The surface covered by this nanobody was a run of strand and loop, together with a second loop nearby, on a fungal lytic cellulose monooxygenase (C4-dehydrogenating). All structures and outcomes described here were predicted by a model, and none was tested in the laboratory.

Target sequence: MKSSALLPLLSSGVLAHYFFPNTVVNGVQSAEWEFIRETNNNPGAEPVEDLSSTFLRCFEKPGRPPSAVLPVTAGSTVGFTSSNSMGHPGPVLFYMARVPDGEDVTTWDPVGDVWFKIDQHGDLGGPYPAFETEMREISTTIPKTLPNGDYLLRAEHIGLHAYGTPQFYIACAQVEVSGGGNGTPGPLVAFPGEYSKEDPGLAVNIYAASQRYEYPGPEVWSG

Starting nanobody: QVQLVESGGGLVQAGGSLRLSCAASGFTFSRSPMWWYRQAPGKEREWVAAISPGGFATWYADSVKGRFTISRDNAKNTVYLQMNSLKPEDTAVYYCNVKKLGKNYGVVDYWGQGTQVTVSA

Here is the predicted structure of the unmutated complex.
């Protein structure tokens, strides 16, 4: 029999909720919501928990003020600051969606199979899921061969501290990519739609699991 | 820099007990999961036990379940392995381990020097 979690939900640091209001590029932190679509959980910081919700796309606040477009170079790192210490154990995932020609990145609604995964990390390996906590920033590198254009960059941290109730902390930056290449991003998936309650990386009790963590969603396209 | 120092190994008769300690420094111990591994002569290093950052969840390899107990004291930056009902097949060098995300988000393992446990028949 595997170990039992005695009190996995009791920690002064692990109950904090958060949102991602700032980008960081080359050590320069943006103003709040400058390049990130303001999320519906500002200021309450509640996660998305409903896998059928359209908030799984970008968690956008209805009626949000417009945000600007962040110029980025393929191969560069983009950070997302957290409003609070990220006390929940769980993976970090990044997706991008290409804004179709003729659409405005500042208003485009990313409906349909438009998302490809560019990064997933956080699991420390070993024979069971294990994660660091208390991060104040998550970041990713834009794939070097990504075609130039306008994209949404979706940052996601999934809190797995409450078995059966994964918590999704999501924000989308609006980016214009230059210096890229001729890559073919994929596989393409939809939010909502890609995640299910039965996914091994979502339906896991991280305090009792005896197998390696399996990230939800499609395989990573690394360019 | 990350440093792990194991102690408490030794020679013990089968059925006996030992308690291993691992003193940790150079990282935020209370926010990090911790592991014990062991390596018997001529064998690959194998996982033994693991403990969550808060110490509330523990995991064990099947070969030691019910006999070994991992614990931690976050105030002392120390992880422990209590080994009871020792068997000759428990003879190995025991290593404390921490895993951290590197700059590229790859996992970097840090190991102590190890402490020898020898269980005589």
């Amino acid at each position: 029999m595997k170990s039992s979690a005695l009190l996995p939900l009791l920690s002064s640091g692990v109950l904090a909720h958060y949102f991602f209001p700032n980008t960081v590029v080359n050590g320069v932190q943006s103003a709040e919501w400058e390049f990130i679509r303001e999320t519906n959980n500002n200021p309450g910081a509640e996660p998305v928990e409903d896998l059928s919700s359209t908030f799984l796309r970008c968690f956008e606040k209805p009626g949000r003020p417009p945000s600007a477009v962040l110029p980025v170079t393929a191969g560069s790192t983009v950070g997302f600051t957290s409003s609070n210490s990220m006390g929940h154990p769980g993976p970090v995932l990044f997706y991008m969606a290409r804004v179709p020609d003729g659409e405005d990145v500042t208003t485009w609604d990313p409906v349909g199979d438009v998302w490809f995964k560019i990064d997933q990390h956080g699991d420390l390996g070993g024979p069971y899921p294990a994660f660091e906590t208390e991060m104040r920033e998550i970041s990713t590198t834009i794939p070097k061969t990504l075609p130039n254009g306008d994209y949404l960059l979706r940052a996601e941290h999934i809190g797995l501290h409450a078995y059966g109730t994964p918590q999704f902390y999501i924000a989308c930056a609006q980016v214009e990519v230059s210096g890229g290449g001729n890559g073919t991003p994929g596989p393409l998936v939809a939010f909502p739609g890609e995640y299910s309650k039965e996914d091994p990386g979502l339906a896991v009790n991280i305090y009792a699991a005896s197998q390696r963590y399996e990230y939800p969603g499609p395989e990573v396209w690394s360019g | 820099q990350v440093q792990l120092v194991e102690s408490g190994g030794g020679l013990v008769q089968a059925g006996g007990s030992l308690r291993l300690s691992c003193a940790a420094s150079g990282f935020t111990f209370s926010r990090s999961p911790m592991w014990w591994y062991r390596q018997a002569p001529g064998k690959e290093r194998e996982w033994v036990a693991a403990i969550s950052p808060g110490g509330f969840a523990t995991w064990y390899a099947d070969s030691v379940k019910g006999r070994f107990t991992i614990s931690r004291d976050n105030a002392k930056n120390t992880v422990y392995l209590q080994m009871n009902s020792l068997k000759p097949e428990d003879t190995a060098v025991y290593y404390c381990n921490v895993k951290k995300l590197g700059k590229n988000y790859g996992v970097v393992d840090y190991w102590g020097q190890g402490t020898q446990v020898t269980v005589s028949a």

Residues were numbered sequentially along each chain, not by an antibody scheme. At the start, the binder's Pro33, Trp35, Lys99, Leu101 and Val107 gathered around target Leu124, while its CDR2 loop reached target Tyr207. A script chose the swaps, all in the binder, and each mutant was built from the running best and compared with it.

The first mutant was Arg31→Leu/Leu101→Arg. In CDR1, Arg31 had rested against target Glu134, and in CDR3, Leu101 had covered target Gly122 and Leu124. The pair ranked far lower. No reliable pose emerged, so the cause was uncertain, although a charged arginine may have suited that nonpolar patch poorly.

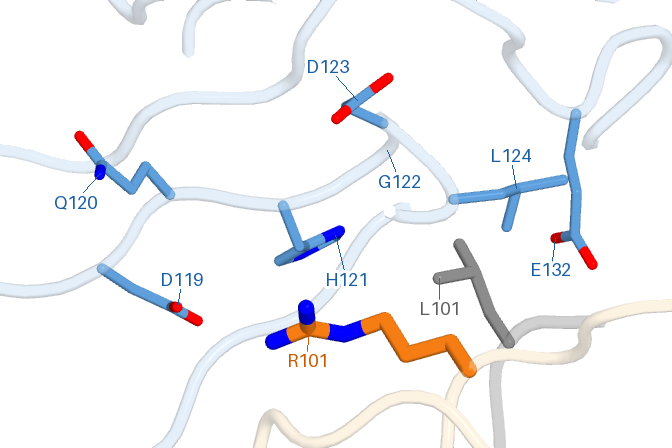
Leu101→Arg, with the old side chain in gray, the new one in orange and target residues, including Gly122 and Leu124, in blue. Dashes in these pictures mark polar contacts in a single prediction; the text counts only contacts that most of the models share.

Pro33→Gly/Leu101→Asp changed the same leucine along with a CDR1 proline that touched target Leu124 and Ala130. It was predicted to impair binding severely, and the binder could not be placed with confidence. Both swaps removed nonpolar surface beside target Leu124, and glycine may also have loosened the loop.

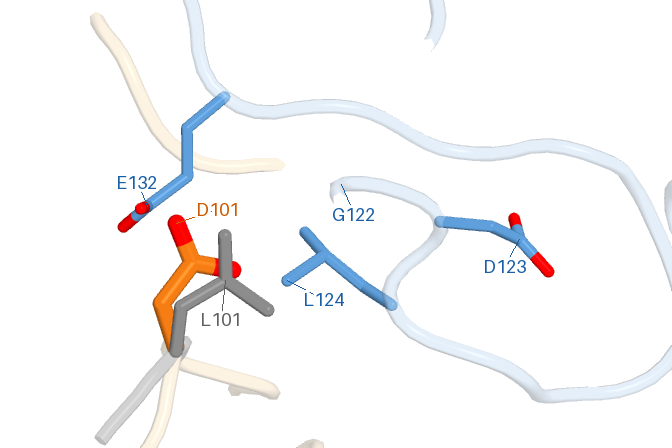
Leu101→Asp, laid onto the earlier design's pose, near target Gly122 and Leu124.

In Ala57→Pro/Val107→Ile, the CDR2 alanine had met target Tyr207 and the CDR3 valine had met target Leu124. This mutant was expected to hurt binding. Without a dependable pose, backbone strain from proline could not be distinguished from crowding by isoleucine.

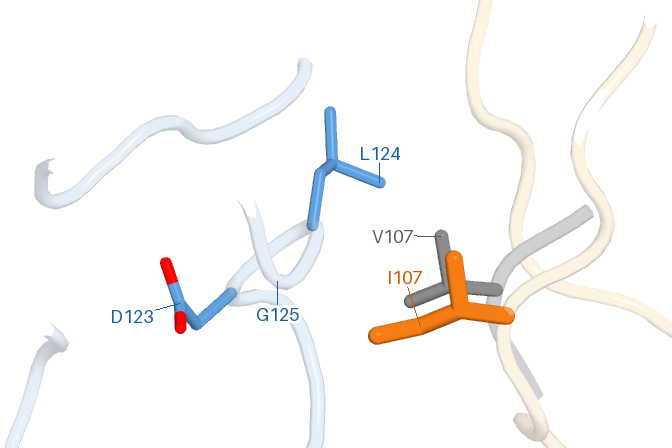
Val107→Ile beside target Asp123, Leu124 and Gly125.

Ser52→Asn altered a CDR2 residue with no steady contact on the target. A large improvement in binding was predicted, and the mutant became the running best. Asn52 only grazed target Tyr207, but binder Phe56 now settled against that tyrosine. The asparagine may therefore have acted indirectly, favoring a loop shape that brought the two rings together.

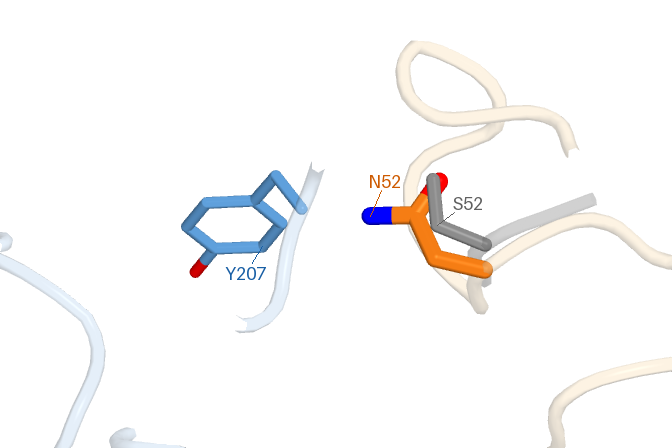
Ser52→Asn near target Tyr207.

Phe56→Leu/Lys100→Gly replaced that phenylalanine and a CDR3 lysine that formed a salt bridge with target Glu132. The combination was predicted to be strongly deleterious and gave no trustworthy pose. Loss of the ring, the charge pair or both could have been responsible.

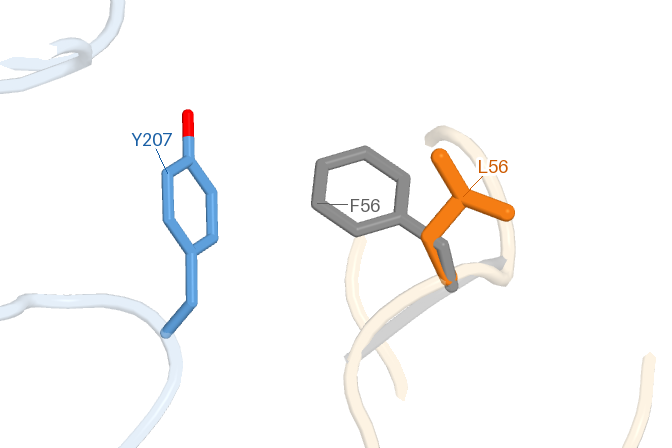
Phe56→Leu, laid onto the earlier design's pose, beside target Tyr207.

Tyr105→Ser/Val108→Ile lay within CDR3. Tyr105 had leaned on target His121 and Ser139 and hydrogen-bonded to the latter's side chain and backbone, whereas Val108 had no lasting contact. The mutant ranked far higher, and both swaps were carried forward. Ser105 stayed against target His121 and hydrogen-bonded to it and to Asp119. New hydrogen bonds also joined binder Ser32 to target Glu132 and binder Trp35 to the backbone of target Gly126. A small hydroxyl side chain plausibly fitted this polar strand better, though Ile108, which made no steady contact, could have contributed indirectly.

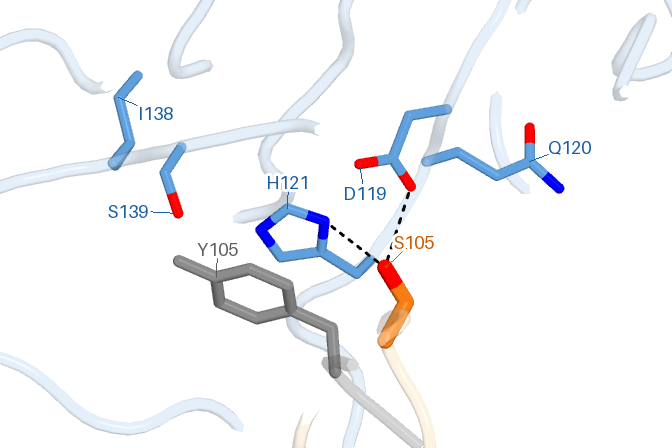
Tyr105→Ser with target Asp119, His121 and Ser139.

Trp59→Pro exchanged a CDR2 residue that lay against target Tyr128 and Tyr207 and hydrogen-bonded to the backbone of Ala209. It was expected to hurt badly. Proline retained only the Tyr128 contact, and binder Ser32 lost its bond to target Glu132. The small ring presumably could not span both tyrosines, and it had no NH group to donate a hydrogen bond.

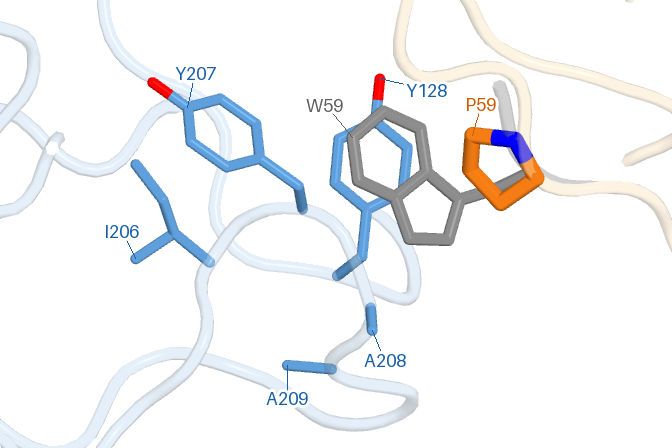
Trp59→Pro among target Tyr128, Tyr207 and Ala209.

Leu101→Arg/Ser105→Gly altered the leucine over target Gly122 and Leu124 and the serine bonded to target Asp119 and His121. The result ranked lower. Arg101 now touched and hydrogen-bonded to target His121, Gly105 held no steady contact, and the hydrogen bonds from binder Ser32 and Trp35 disappeared. The arginine's new interaction apparently did not repay these losses.

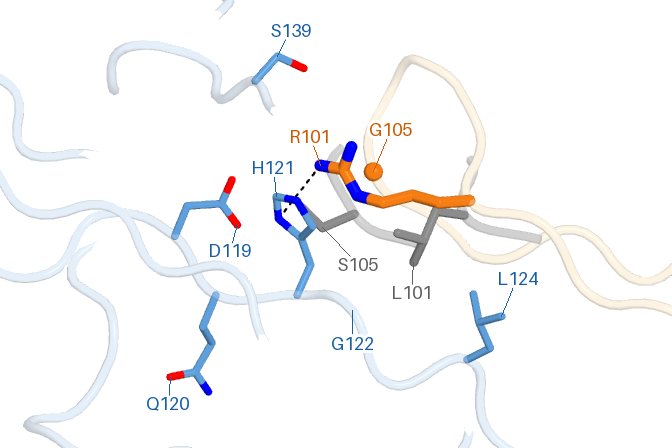
Leu101→Arg/Ser105→Gly with target Asp119, His121, Gly122 and Leu124.

Ser32→Ala/Leu101→Ala removed the CDR1 hydroxyl bonded to target Glu132 and shortened the leucine over target Gly122 and Leu124. It was predicted to impair binding. Ala32 lost contact, and Ala101 merely brushed the target. Binder Ser105 gained a backbone hydrogen bond with target Gln120 but gave up its bond to Asp119 and its packing against His121. Either shortened side chain may have left the fit too loose.

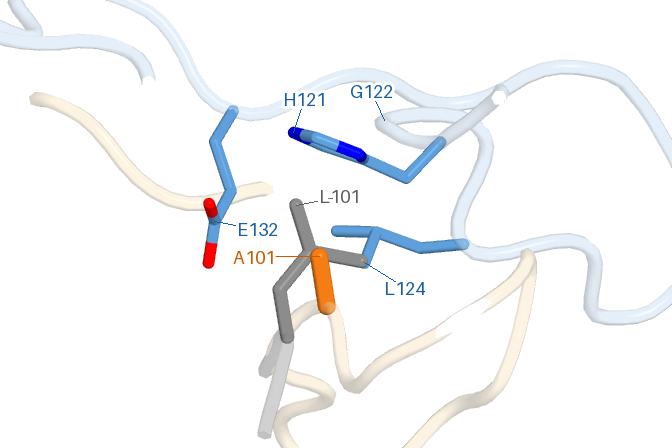
Leu101→Ala near target Gly122, Leu124 and Glu132.

Ser32→His/Leu101→His placed rings at the same two contacts, facing target Glu132 and the patch around Leu124. This mutant ranked far lower. His32 rested on target Glu132, while His101 kept the leucine's partners, added target His121 and hydrogen-bonded to the backbone of Gly122. Binder Asn104 also bonded to target Thr141. However, the binder's Lys100 salt bridge and Pro33 contact with target Glu132 vanished, as did its Trp35 hydrogen bond. The new contacts seemed to have displaced more valuable ones.

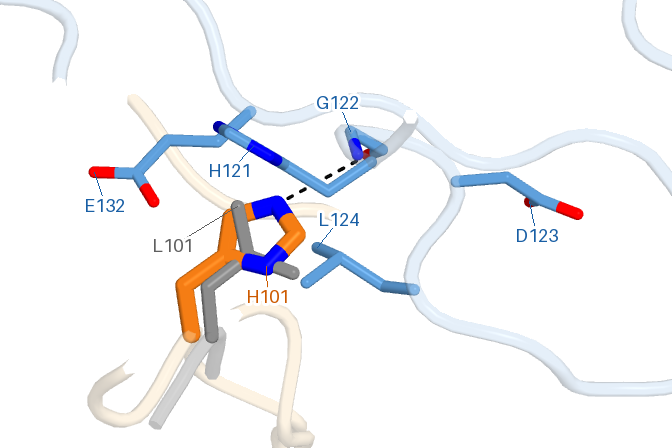
Leu101→His with target His121, Gly122, Leu124 and Glu132.

Asn52→Phe enlarged the residue that lightly touched target Tyr207. The swap was predicted to be strongly deleterious. Phe52 did pack against the tyrosine, and binder Lys99 reached target Gly125, but binder Arg31, Ser32 and Trp35 all lost hydrogen bonds to the target. The added bulk may have shifted CDR1 out of position.

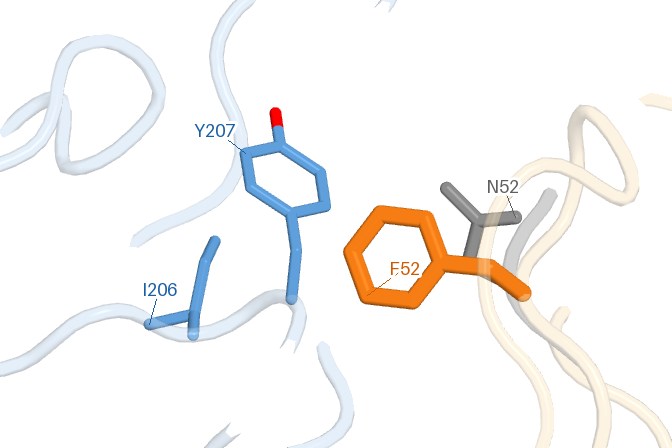
Asn52→Phe beside target Ile206 and Tyr207.

Phe56→Asp put a carboxylate where the ring had met target Tyr207. It was expected to hurt. Asp56 made no steady contact, probably because a short, charged side chain could not reproduce the packing between rings.

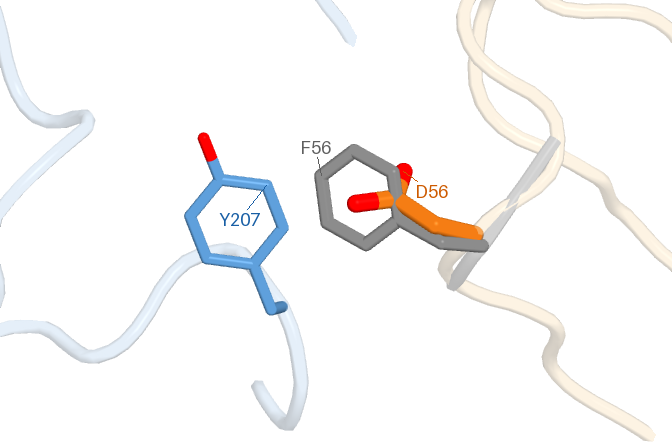
Phe56→Asp near target Tyr207.

Phe56→Leu, now made alone, offered target Tyr207 an aliphatic partner in place of the ring. Binding was predicted to be greatly impaired. Leu56 did not hold the tyrosine, and binder Trp35 lost its bond to target Gly126. Hydrophobicity alone thus appeared insufficient, although the contacts did not fully explain why leucine fared worse than aspartate.

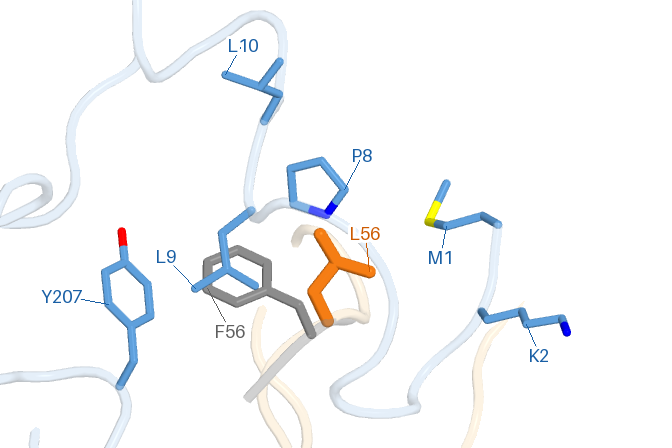
Phe56→Leu with target Tyr207 and N-terminal target residues including Met1 and Leu9.

Arg31→Gly removed a side chain that lay against target Thr133 and Glu134, at a position whose backbone hydrogen-bonded to that of Thr133. The swap was predicted to be beneficial and gave the new running best. The backbone bond survived, and target Glu134 gained packing from binder Thr28 and a hydrogen bond from binder Ser30, although the Ser32 bond to target Glu132 was lost. Glycine probably made room for the neighboring part of CDR1 to approach.

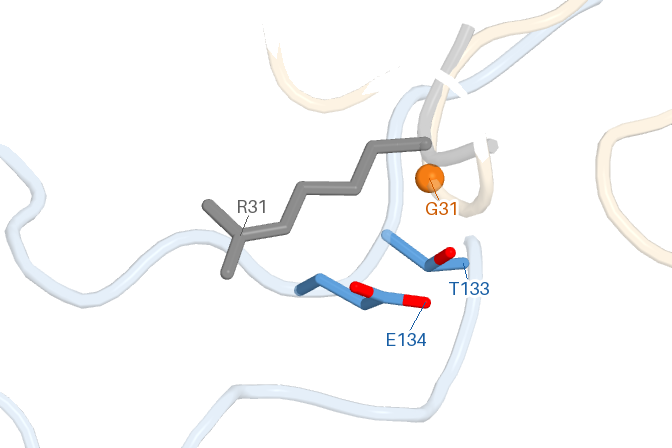
Arg31→Gly beside target Thr133 and Glu134.

Gly31→Glu added an acidic side chain where glycine had made only the backbone bond to target Thr133. It ranked far lower. Glu31 kept that bond and touched target Glu134, but the binder lost its Thr28 and Ser30 contacts and its Trp35 hydrogen bond. Crowding and repulsion between the glutamates were both plausible causes.

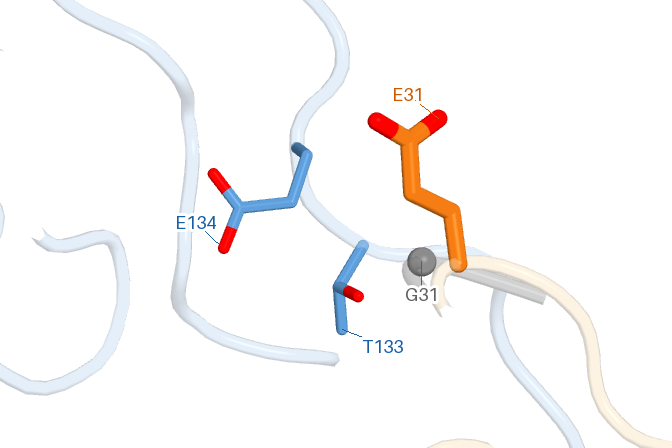
Gly31→Glu beside target Thr133 and Glu134.

Gly31→Trp put a large, uncharged ring on the same glycine site opposite target Thr133. It was expected to hurt, though less than glutamate. Trp31 likewise kept the backbone bond and touched target Glu134 at the cost of the same interactions, while binder Lys99 gained contact with target Gly125. The shared losses suggested that bulk itself was a problem, with negative charge an added penalty.

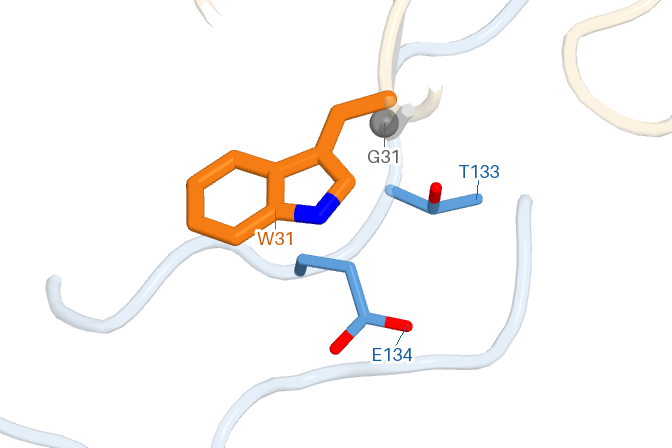
Gly31→Trp beside target Thr133 and Glu134.

The best design overall carried Arg31→Gly/Ser52→Asn/Tyr105→Ser/Val108→Ile. It ranked far higher than the starting nanobody, and its interface was predicted with confidence.

Final sequence: QVQLVESGGGLVQAGGSLRLSCAASGFTFSGSPMWWYRQAPGKEREWVAAINPGGFATWYADSVKGRFTISRDNAKNTVYLQMNSLKPEDTAVYYCNVKKLGKNSGVIDYWGQGTQVTVSA

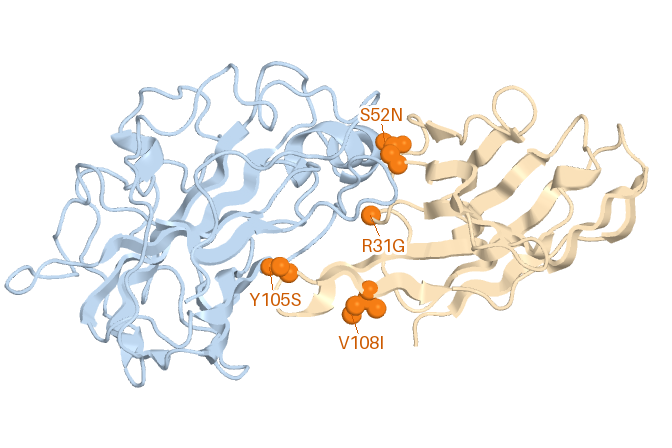
The whole final complex, with the target in pale blue, the binder in pale orange and side chains that differ from the start as orange spheres.

Against this target, the predictions favored nonpolar packing around target Leu124, supplied by the binder's Pro33, Trp35, Leu101 and Val107 and joined by Lys99. Every mutant that replaced Leu101 ranked lower, although each carried a second swap. Aromatic partners were favored for the target's tyrosines, with binder Phe56 on Tyr207 and binder Trp59 spanning Tyr128 and Tyr207. Framework Trp47, which was never varied, also covered target Pro127 and Tyr128.

At the polar contacts, the favored design paired binder Lys100 with target Glu132 and the small hydroxyl of binder Ser105 with target Asp119 and His121. Glycine was preferred at binder position 31 and asparagine at 52, apparently because they let neighboring residues engage. The predictions argued against bulk at either position, negative charge at 31, and removal of the aromatic rings at 56 and 59. They also argued against gaining a local contact at the expense of several established interactions elsewhere.